Side-chain swaps in an antibody Fv against a SpoVT-AbrB domain protein

A glutamate on a strand, with its charge set among leucines and a cysteine, was the most distinctive residue of the site. It belonged to a SpoVT-AbrB domain-containing protein from the DPANN group of archaea, and the binder was an antibody Fv made of VH and VL chains. All structures and binding effects described here were computed, and none is an experimental finding.

Target sequence: MSYESLESLECLLAISDDKGRVVIPSNIRKPLDIVSGSFVELTYLKVENRNEQAQLLPLKESNHLDTQGRFQTSSNTRKYLGLKKGAYFVAVVKKYV

Starting Fv: VH: QVQLQESGPGLVAPSQSLSITCTVSGFSLTDRGVNWVRQPPGKGLEWLGMITYSGKKSYNSALKSRLSISKDNSKSQVFLKMNSLHTDDTARYYCARTKNFYMAYWGQGTTLTVSS VL: DIVLTQSPASLSASVGETVTITCRASGNINLLIAWYQQKQGKSPQLLVYSAFRRADGVPSRFSGSGSGTQYSLKINSLQPEDFGSYYCQHYGGTPSTFGGGTKLEIK

Computed backbone of the complex, before any changes:
Amino acid sequence: MSYESLESLECLLAISDDKGRVVIPSNIRKPLDIVSGSFVELTYLKVENRNEQAQLLPLKESNHLDTQGRFQTSSNTRKYLGLKKGAYFVAVVKKYV
Amino acid sequence: QVQLQESGPGLVAPSQSLSITCTVSGFSLTDRGVNWVRQPPGKGLEWLGMITYSGKKSYNSALKSRLSISKDNSKSQVFLKMNSLHTDDTARYYCARTKNFYMAYWGQGTTLTVSS
Amino acid sequence: DIVLTQSPASLSASVGETVTITCRASGNINLLIAWYQQKQGKSPQLLVYSAFRRADGVPSRFSGSGSGTQYSLKINSLQPEDFGSYYCQHYGGTPSTFGGGTKLEIK
């Protein structure tokens, strides 16, 4: 049984290809001990007001990273958030151990 | 209530070793990590290193051959050791609790003077 | 290692003015930046984390922004208590690094 890490990072990520995969950058992978095949949770955030701090939208997805260390987002999540290849988004990254 | 307090020798001669203790309360070292930061008089902040809740360590690249960080979870203490002191190591030394790698809670710092 | 270039190194301003301090990273840091205030003789205090999030109790006149390699801390309508030193920090990387600092002085 996997268990949740006590640390996470709120960061800017991008949809890297047409299949909706996300590369987790090394400055996030290394401090969180994320490697290929790690079980990772993204909590997606949507900025709703330019004059206030970003509001947290409680939309979570978990997946195992593929052999190239990429996170596969679901098409339903991308449709809901309006994300396509090249889109940037803010998420909280957390590893399960 | 989260608190951190540094204690050290105050004055040390060049070429000697430094040992500073960070005593923490209001949280467990099994749940949160600690950073070490120093500040020479009139100068900026310099990150020295950290130890995570799980015991993983990282160090300032320029200083890592002289630095060692360790902890005792049961005593709620984190230790900073530095060998081969120079006068340039004169600074105020802080410990700070990390959550998600930034530092919301800082100790008051302790001054180290390296002088013959 | 990420190098942070913080500018200006010093800044003089009057109460009521708006100031901006910048921090340029040697590589993309993906919003993994914090800002600290240090008043003379005191420990640093967290102002902003995640580039744009104010820490608890920080007045709304402080705001952080930026992306990629370019980040800023803005202080609207300076108050007397805002004078002191300001530091940016890249966290998440190994090692962590600080900017060189900005001293904000009363004009």
């Amino acid at each position: 049984m996997s268990y949740e890490s006590l640390e996470s990072l709120e960061c800017l990520l991008a949809i890297s290809d047409d299949k909706g995969r996300v590369v987790i950058p090394s400055n996030i992978r290394k401090p969180l001990d994320i490697v290929s095949g790690s079980f990772v949770e993204l909590t997606y955030l949507k900025v709703e007001n330019r004059n206030e701090q970003a509001q947290l939208l409680p939309l979570k997805e978990s997946n195992h990273l593929d052999t190239q260390g990429r996170f596969q987002t679901s098409s339903n999540t991308r449709k809901y958030l309006g994300l396509k290849k090249g889109a940037y988004f803010v998420a909280v990254v957390k590893k399960y151990v | 209530q989260v608190q951190l307090q540094e204690s050290g020798p105050g004055l040390v001669a060049p070429s000697q070793s430094l040992s500073i203790t960070c005593t923490v309360s209001g949280f467990s070292l099994t749940d949160r990590g600690v950073n070490w930061v120093r500040q020479p008089p009139g100068k900026g902040l310099e990150w020295l290193g950290m130890i995570t809740y799980s015991g993983k360590k990282s160090y300032n690249s320029a200083l890592k051959s002289r630095l060692s960080i360790s902890k005792d979870n049961s005593k709620s203490q984190v230790f900073l050791k530095m060998n081969s002191l120079h006068t340039d190591d004169t600074a105020r030394y802080y410990c700070a609790r990390t959550k998600n790698f930034y530092m919301a809670y800082w100790g008051q710092g302790t001054t180290l003077t390296v002088s013959s | 290692d990420i190098v942070l270039t913080q500018s200006p190194a010093s800044l003089s301003a009057s109460v009521g003015e708006t100031v901006t301090i910048t921090c340029r990273a040697s590589g993309n840091i993906n919003l993994l930046i914090a800002w600290y205030q240090q008043k003379q003789g005191k420990s640093p205090q967290l102002l902003v984390y995640s580039a744009f999030r104010r820490a608890d109790g920080v007045p709304s006149r402080f705001s952080g922004s930026g992306s990629g390699t370019q980040y800023s801390l803005k202080i609207n309508s300076l108050q007397p208590e805002d004078f002191g030193s300001y530091y940016c920090q890249h966290y998440g990387g190994t090692p962590s690094t600080f900017g060189g600092g900005t001293k904000l002085e009363i004009k």

Residues were numbered sequentially along each chain, without an antibody numbering scheme. The site comprised the target's S5–S8 loop, the L9–L12 strand containing the glutamate E10, and a helical patch from N27 to L32. Each round was made on the working design, meaning the best so far, and compared with it.

Round 1. The swap VL R53->G, in CDR-L2, greatly reduced predicted binding. The arginine had lain against target E10, formed a salt bridge with it and hydrogen-bonded to the backbone of target A54. With glycine, the complex could not be modelled reliably. Loss of the charge partner for E10 was a likely cause, although glycine may also have loosened the loop. The swap was discarded.

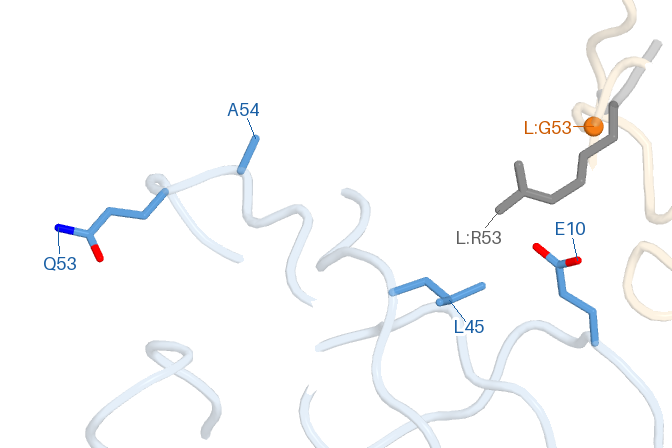
VL R53->G near target E10, Q53 and A54, with the old side chain gray, the new one orange and target residues blue. Dashes in these pictures mark polar contacts in a single prediction; the description keeps to bonds found in a majority of the models.

Round 2. With VL Y91->L in CDR-L3, the Fv was far less likely to bind, by the model. The tyrosine had rested against target L9, and the variant had no dependable binding geometry. Since leucine is also hydrophobic, the result suggested that this position needed the reach or flat face of the ring. Tyrosine was retained.

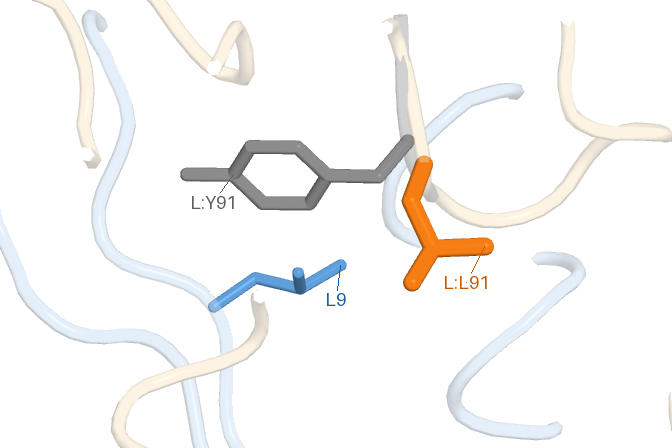
VL Y91->L beside target L9, with the variant laid onto the earlier design's pose.

Round 3. VL R54->Q, in CDR-L2, left predicted binding essentially unchanged. The arginine had hydrogen-bonded to target Q53 through its own backbone, whereas the glutamine made no persistent contact. Neither that bond nor the positive charge appeared to matter much, in contrast to the neighbouring arginine of round 1. The working design stayed as it was.

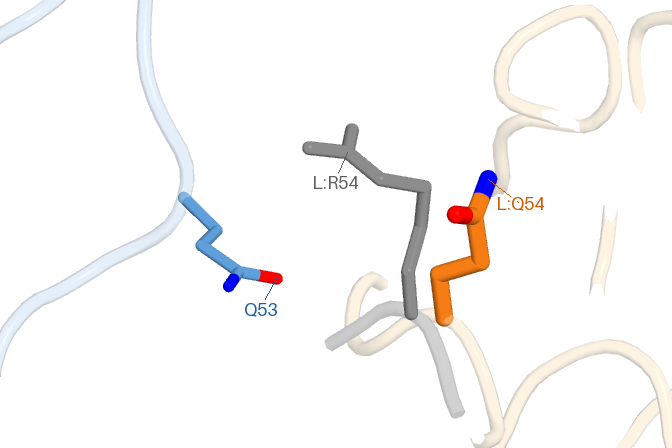
VL R54->Q near target Q53.

Round 4. The modelled interface improved with VH D31->S/S54->K/T98->S, one swap in each heavy-chain CDR. VH position 31 only grazed target L6 before and after, and positions 54 and 98 had no lasting target contact in either form. Elsewhere, VL F52 and VL R53 lost their contacts with target A54. The contacts did not explain the gain, and no single swap could be credited. All three entered the working design.

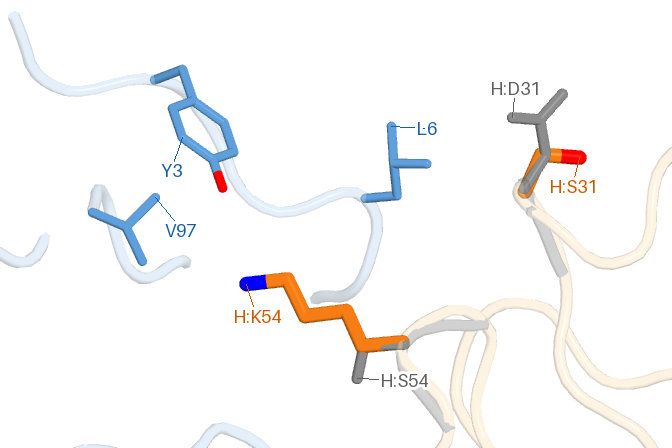
VH D31->S/S54->K with target Y3, L6 and V97.

Round 5. VL N30->L, in CDR-L1, made the modelled interaction much weaker. The asparagine side chain had hydrogen-bonded to target N27 and to the backbone of target L12. Leucine kept the main-chain bond to L12 and pressed against target L12 and P25, but its side chain could form no hydrogen bonds. VH Y53 also lost its bonds to target S5 and L6, and VL L31 lost contact with target C11. Added hydrophobic contact apparently could not replace a polar group at the strand's edge, and the swap was dropped.

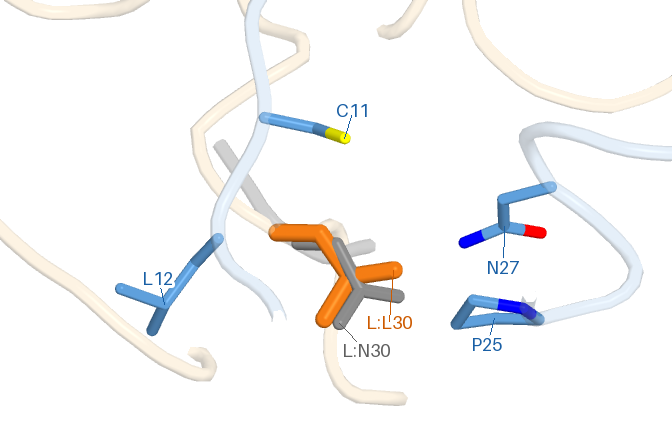
VL N30->L among target C11, L12, P25 and N27.

Round 6. The variant carrying VL T94->W in CDR-L3 was predicted to bind better. Threonine had only brushed target K30, while tryptophan lay against both K30 and P31 in the helix. A broad indole ring suits the flat surface of proline and the aliphatic stem of lysine, which plausibly accounted for the gain. Next door, VL G93 gained a main-chain hydrogen bond with target N27. VL F52 regained contact with target A54, while VL L31 lost contact with target C11. The tryptophan was carried forward.

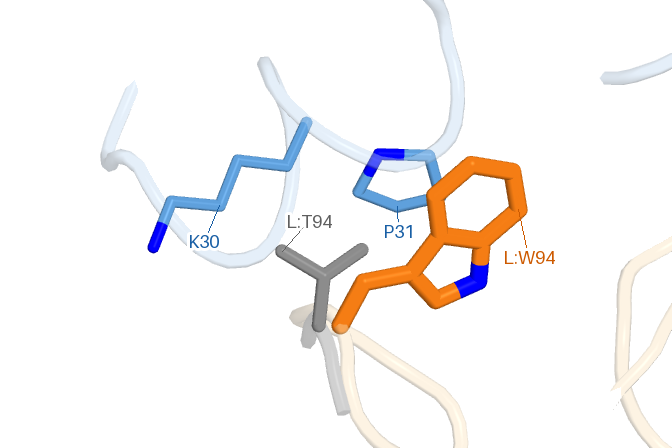
VL T94->W beside target K30 and P31.

Round 7. Combining VH K99->A/F101->M with VL L32->R caused the modelled interface to deteriorate sharply, leaving no trustworthy arrangement of the complex. In CDR-H3, K99 had made no stable target contact, but F101 had nestled against target E7, L9, P31 and L32. VL L32, in CDR-L1, had contacted target L9, C11 and N27. Removing an aromatic ring and placing a charge against this largely nonpolar surface were both plausible causes, but their effects could not be separated. None of the swaps was kept.

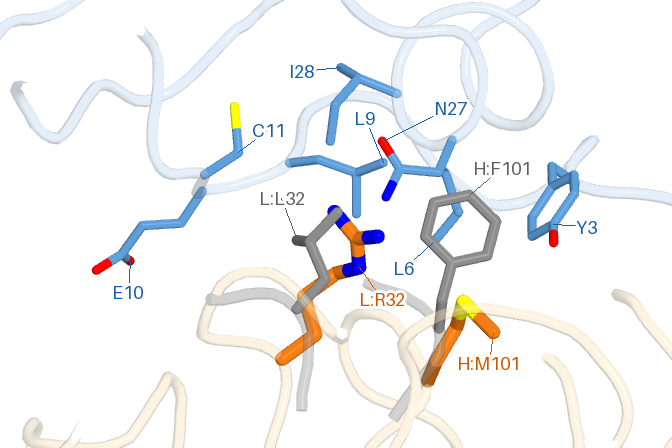
VL L32->R and VH F101->M, with target residues including L9, C11, N27 and I28.

Round 8. Predicted binding fell steeply with VH K99->R and VL L32->Y/S50->T. Again no reliable complex emerged, so the new contacts were unknown. VL S50, in CDR-L2, had touched and hydrogen-bonded to target E10, and threonine added a methyl group there. Tyrosine at VL 32 demanded more room beside target L9, C11 and N27, while the VH swap preserved the charge at a position with no steady target contact. Crowding along the strand was a possible explanation, though no swap was isolated. The set was rejected.

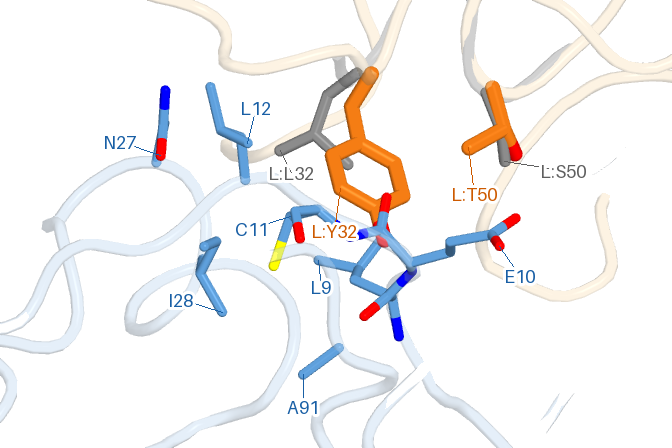
VL L32->Y/S50->T laid onto the earlier design's pose, with target L9, E10, C11 and N27.

Round 9. VH Y53->R/F101->Y together with VL F52->S was predicted to bind far worse. VH Y53, in CDR-H2, had covered target L6 and E7 and hydrogen-bonded to S5 and the L6 backbone. Arginine kept only the E7 contact, adding a salt bridge there and a bond to the backbone of target E4. Tyrosine at VH 101 still met target E7 and P31 and bonded to the P31 backbone, but no longer contacted target L9 or L32. The CDR-L2 swap at VL 52 gave up target A54, and VL S50 lost its bond to target E10. Taken together, the new polar contacts seemed a poor exchange for those lost, and the working design was unchanged.

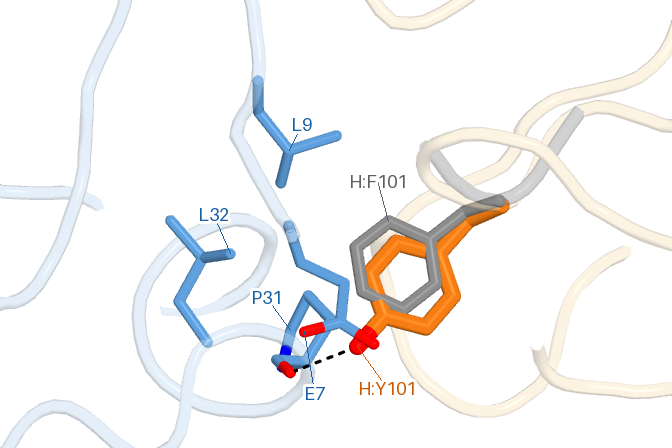
VH F101->Y with target E7, L9, P31 and L32.

Round 10. VL Y91->H reduced predicted binding. The smaller, more polar ring only skimmed target L9. VH N100 gained a backbone hydrogen bond to target E7, but VL N28 and VL L32 lost contacts with target N27, and VL S50 lost its bond to target E10. The penalty was milder than with leucine in round 2, consistent with a preference for a flat ring large enough to cover L9. Tyrosine stayed.

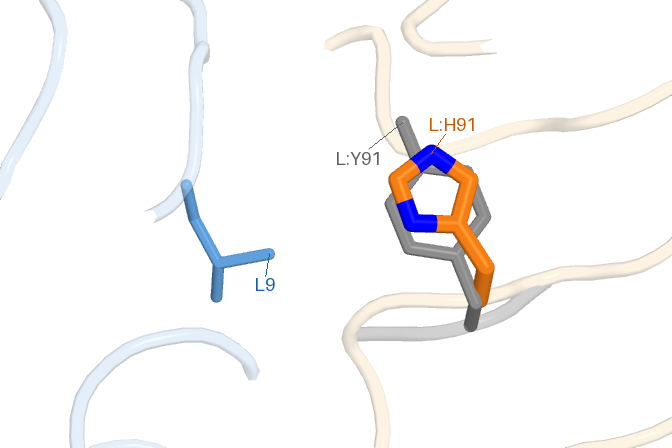
VL Y91->H beside target L9.

Round 11. With VL L32->V, the modelled interaction became stronger. Leucine had sat firmly against target L9, C11 and N27, whereas valine only lightly touched L9, E10, C11 and I28. A backbone hydrogen bond to target N27 shifted from VL N28 to VL I29. The smaller side chain may have let CDR-L1 settle more comfortably between strand and helix. That reading also fitted the bulkier residues of rounds 7 and 8, although those came with other swaps. Valine joined the working design.

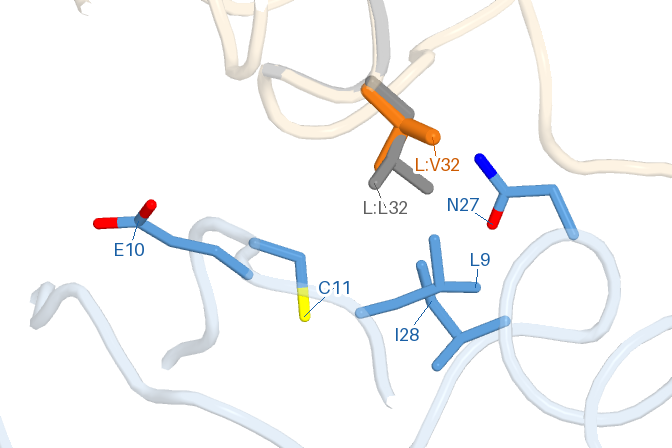
VL L32->V among target L9, E10, C11, N27 and I28.

Round 12. After VL L31->R in CDR-L1, the Fv was about as likely to bind as before, by the model. Arginine preserved the contact with target L12, presumably through its aliphatic stem, and added a salt bridge to target E48. However, VL S50 lost its bond to target E10, and the backbone bond to target N27 moved back from VL I29 to VL N28. Gains and losses may have cancelled, or the new salt bridge may have been worth little. The swap was not adopted.

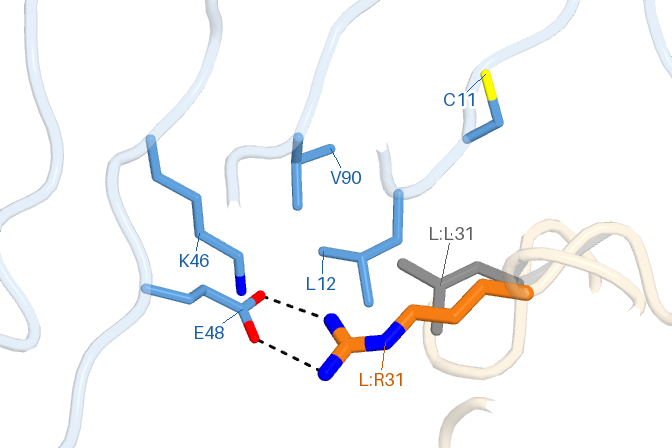
VL L31->R with target L12, K46, E48 and V90.

Round 13. The modelled interface deteriorated severely with VH F101->S. Serine made only glancing contact with target E7 and P31 and none with target L9 or L32. VH Y53 also lost its hydrogen bonds to target S5 and the L6 backbone. This single swap showed the importance of the phenylalanine, which probably filled the hydrophobic space between strand and helix. The methionine and tyrosine variants of rounds 7 and 9 were compatible with that view without proving it. Phenylalanine was retained.

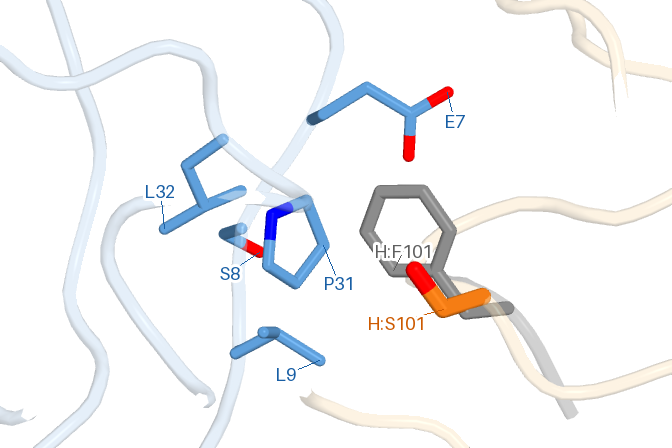
VH F101->S with target E7, L9, P31 and L32.

Round 14. VL G92->A, in CDR-L3, weakened the modelled interaction. Glycine had lain just within reach of target N27 and P31, and alanine pressed on N27. VL H90 lost its contact with N27, the backbone bond to N27 passed from VL I29 to VL N28, and VL V32 moved against target C11. Even a methyl group seemed enough to disturb the fit around N27, or the loop may have needed glycine's backbone freedom. The swap was set aside.

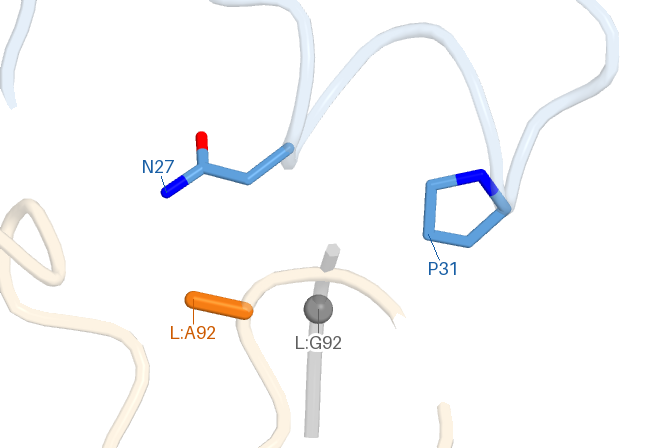
VL G92->A near target N27 and P31.

Round 15. Predicted binding was about the same with VH S31->T in CDR-H1. Threonine made fuller contact with target L6 than serine had, but covering more of this loop leucine brought no clear benefit. The working design kept serine.

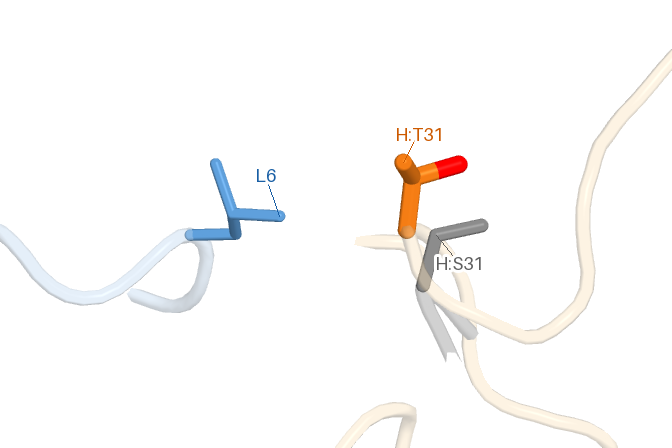
VH S31->T beside target L6.

The best design overall was that of round 11, carrying VH D31->S/S54->K/T98->S and VL L32->V/T94->W. It was predicted to bind far better than the starting Fv, and its interface was modelled with confidence.

Final Fv: VH: QVQLQESGPGLVAPSQSLSITCTVSGFSLTSRGVNWVRQPPGKGLEWLGMITYKGKKSYNSALKSRLSISKDNSKSQVFLKMNSLHTDDTARYYCARSKNFYMAYWGQGTTLTVSS VL: DIVLTQSPASLSASVGETVTITCRASGNINLVIAWYQQKQGKSPQLLVYSAFRRADGVPSRFSGSGSGTQYSLKINSLQPEDFGSYYCQHYGGWPSTFGGGTKLEIK

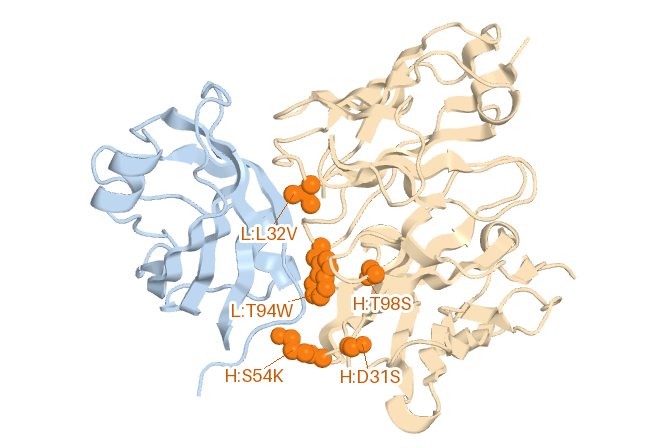
The final complex, with the target pale blue, the Fv pale orange and side chains that differ from the start shown as orange spheres.

The predictions favored aromatic side chains over the target's nonpolar surface: phenylalanine at VH 101 against target L9, P31 and L32, tyrosine at VL 91 against L9, and tryptophan at VL 94 over K30 and P31. Along the strand they favored polar partners, with arginine at VL 53 for target E10 and asparagine at VL 30 for the L12 backbone. Near target N27 they favored small residues, namely valine at VL 32 and glycine at VL 92. The final model also paired VH Y53 and N100 with the target's S5–S8 loop, VH K56 with D33 and VL S50 with E10, although none of these was tested alone.

The changes to avoid, by the model, were shrinking the rings at VH 101 and VL 91, removing the arginine at VL 53, making VL 30 hydrophobic and adding bulk beside target N27. An extra salt bridge from VL 31 or closer contact from VH 31 offered no predicted advantage.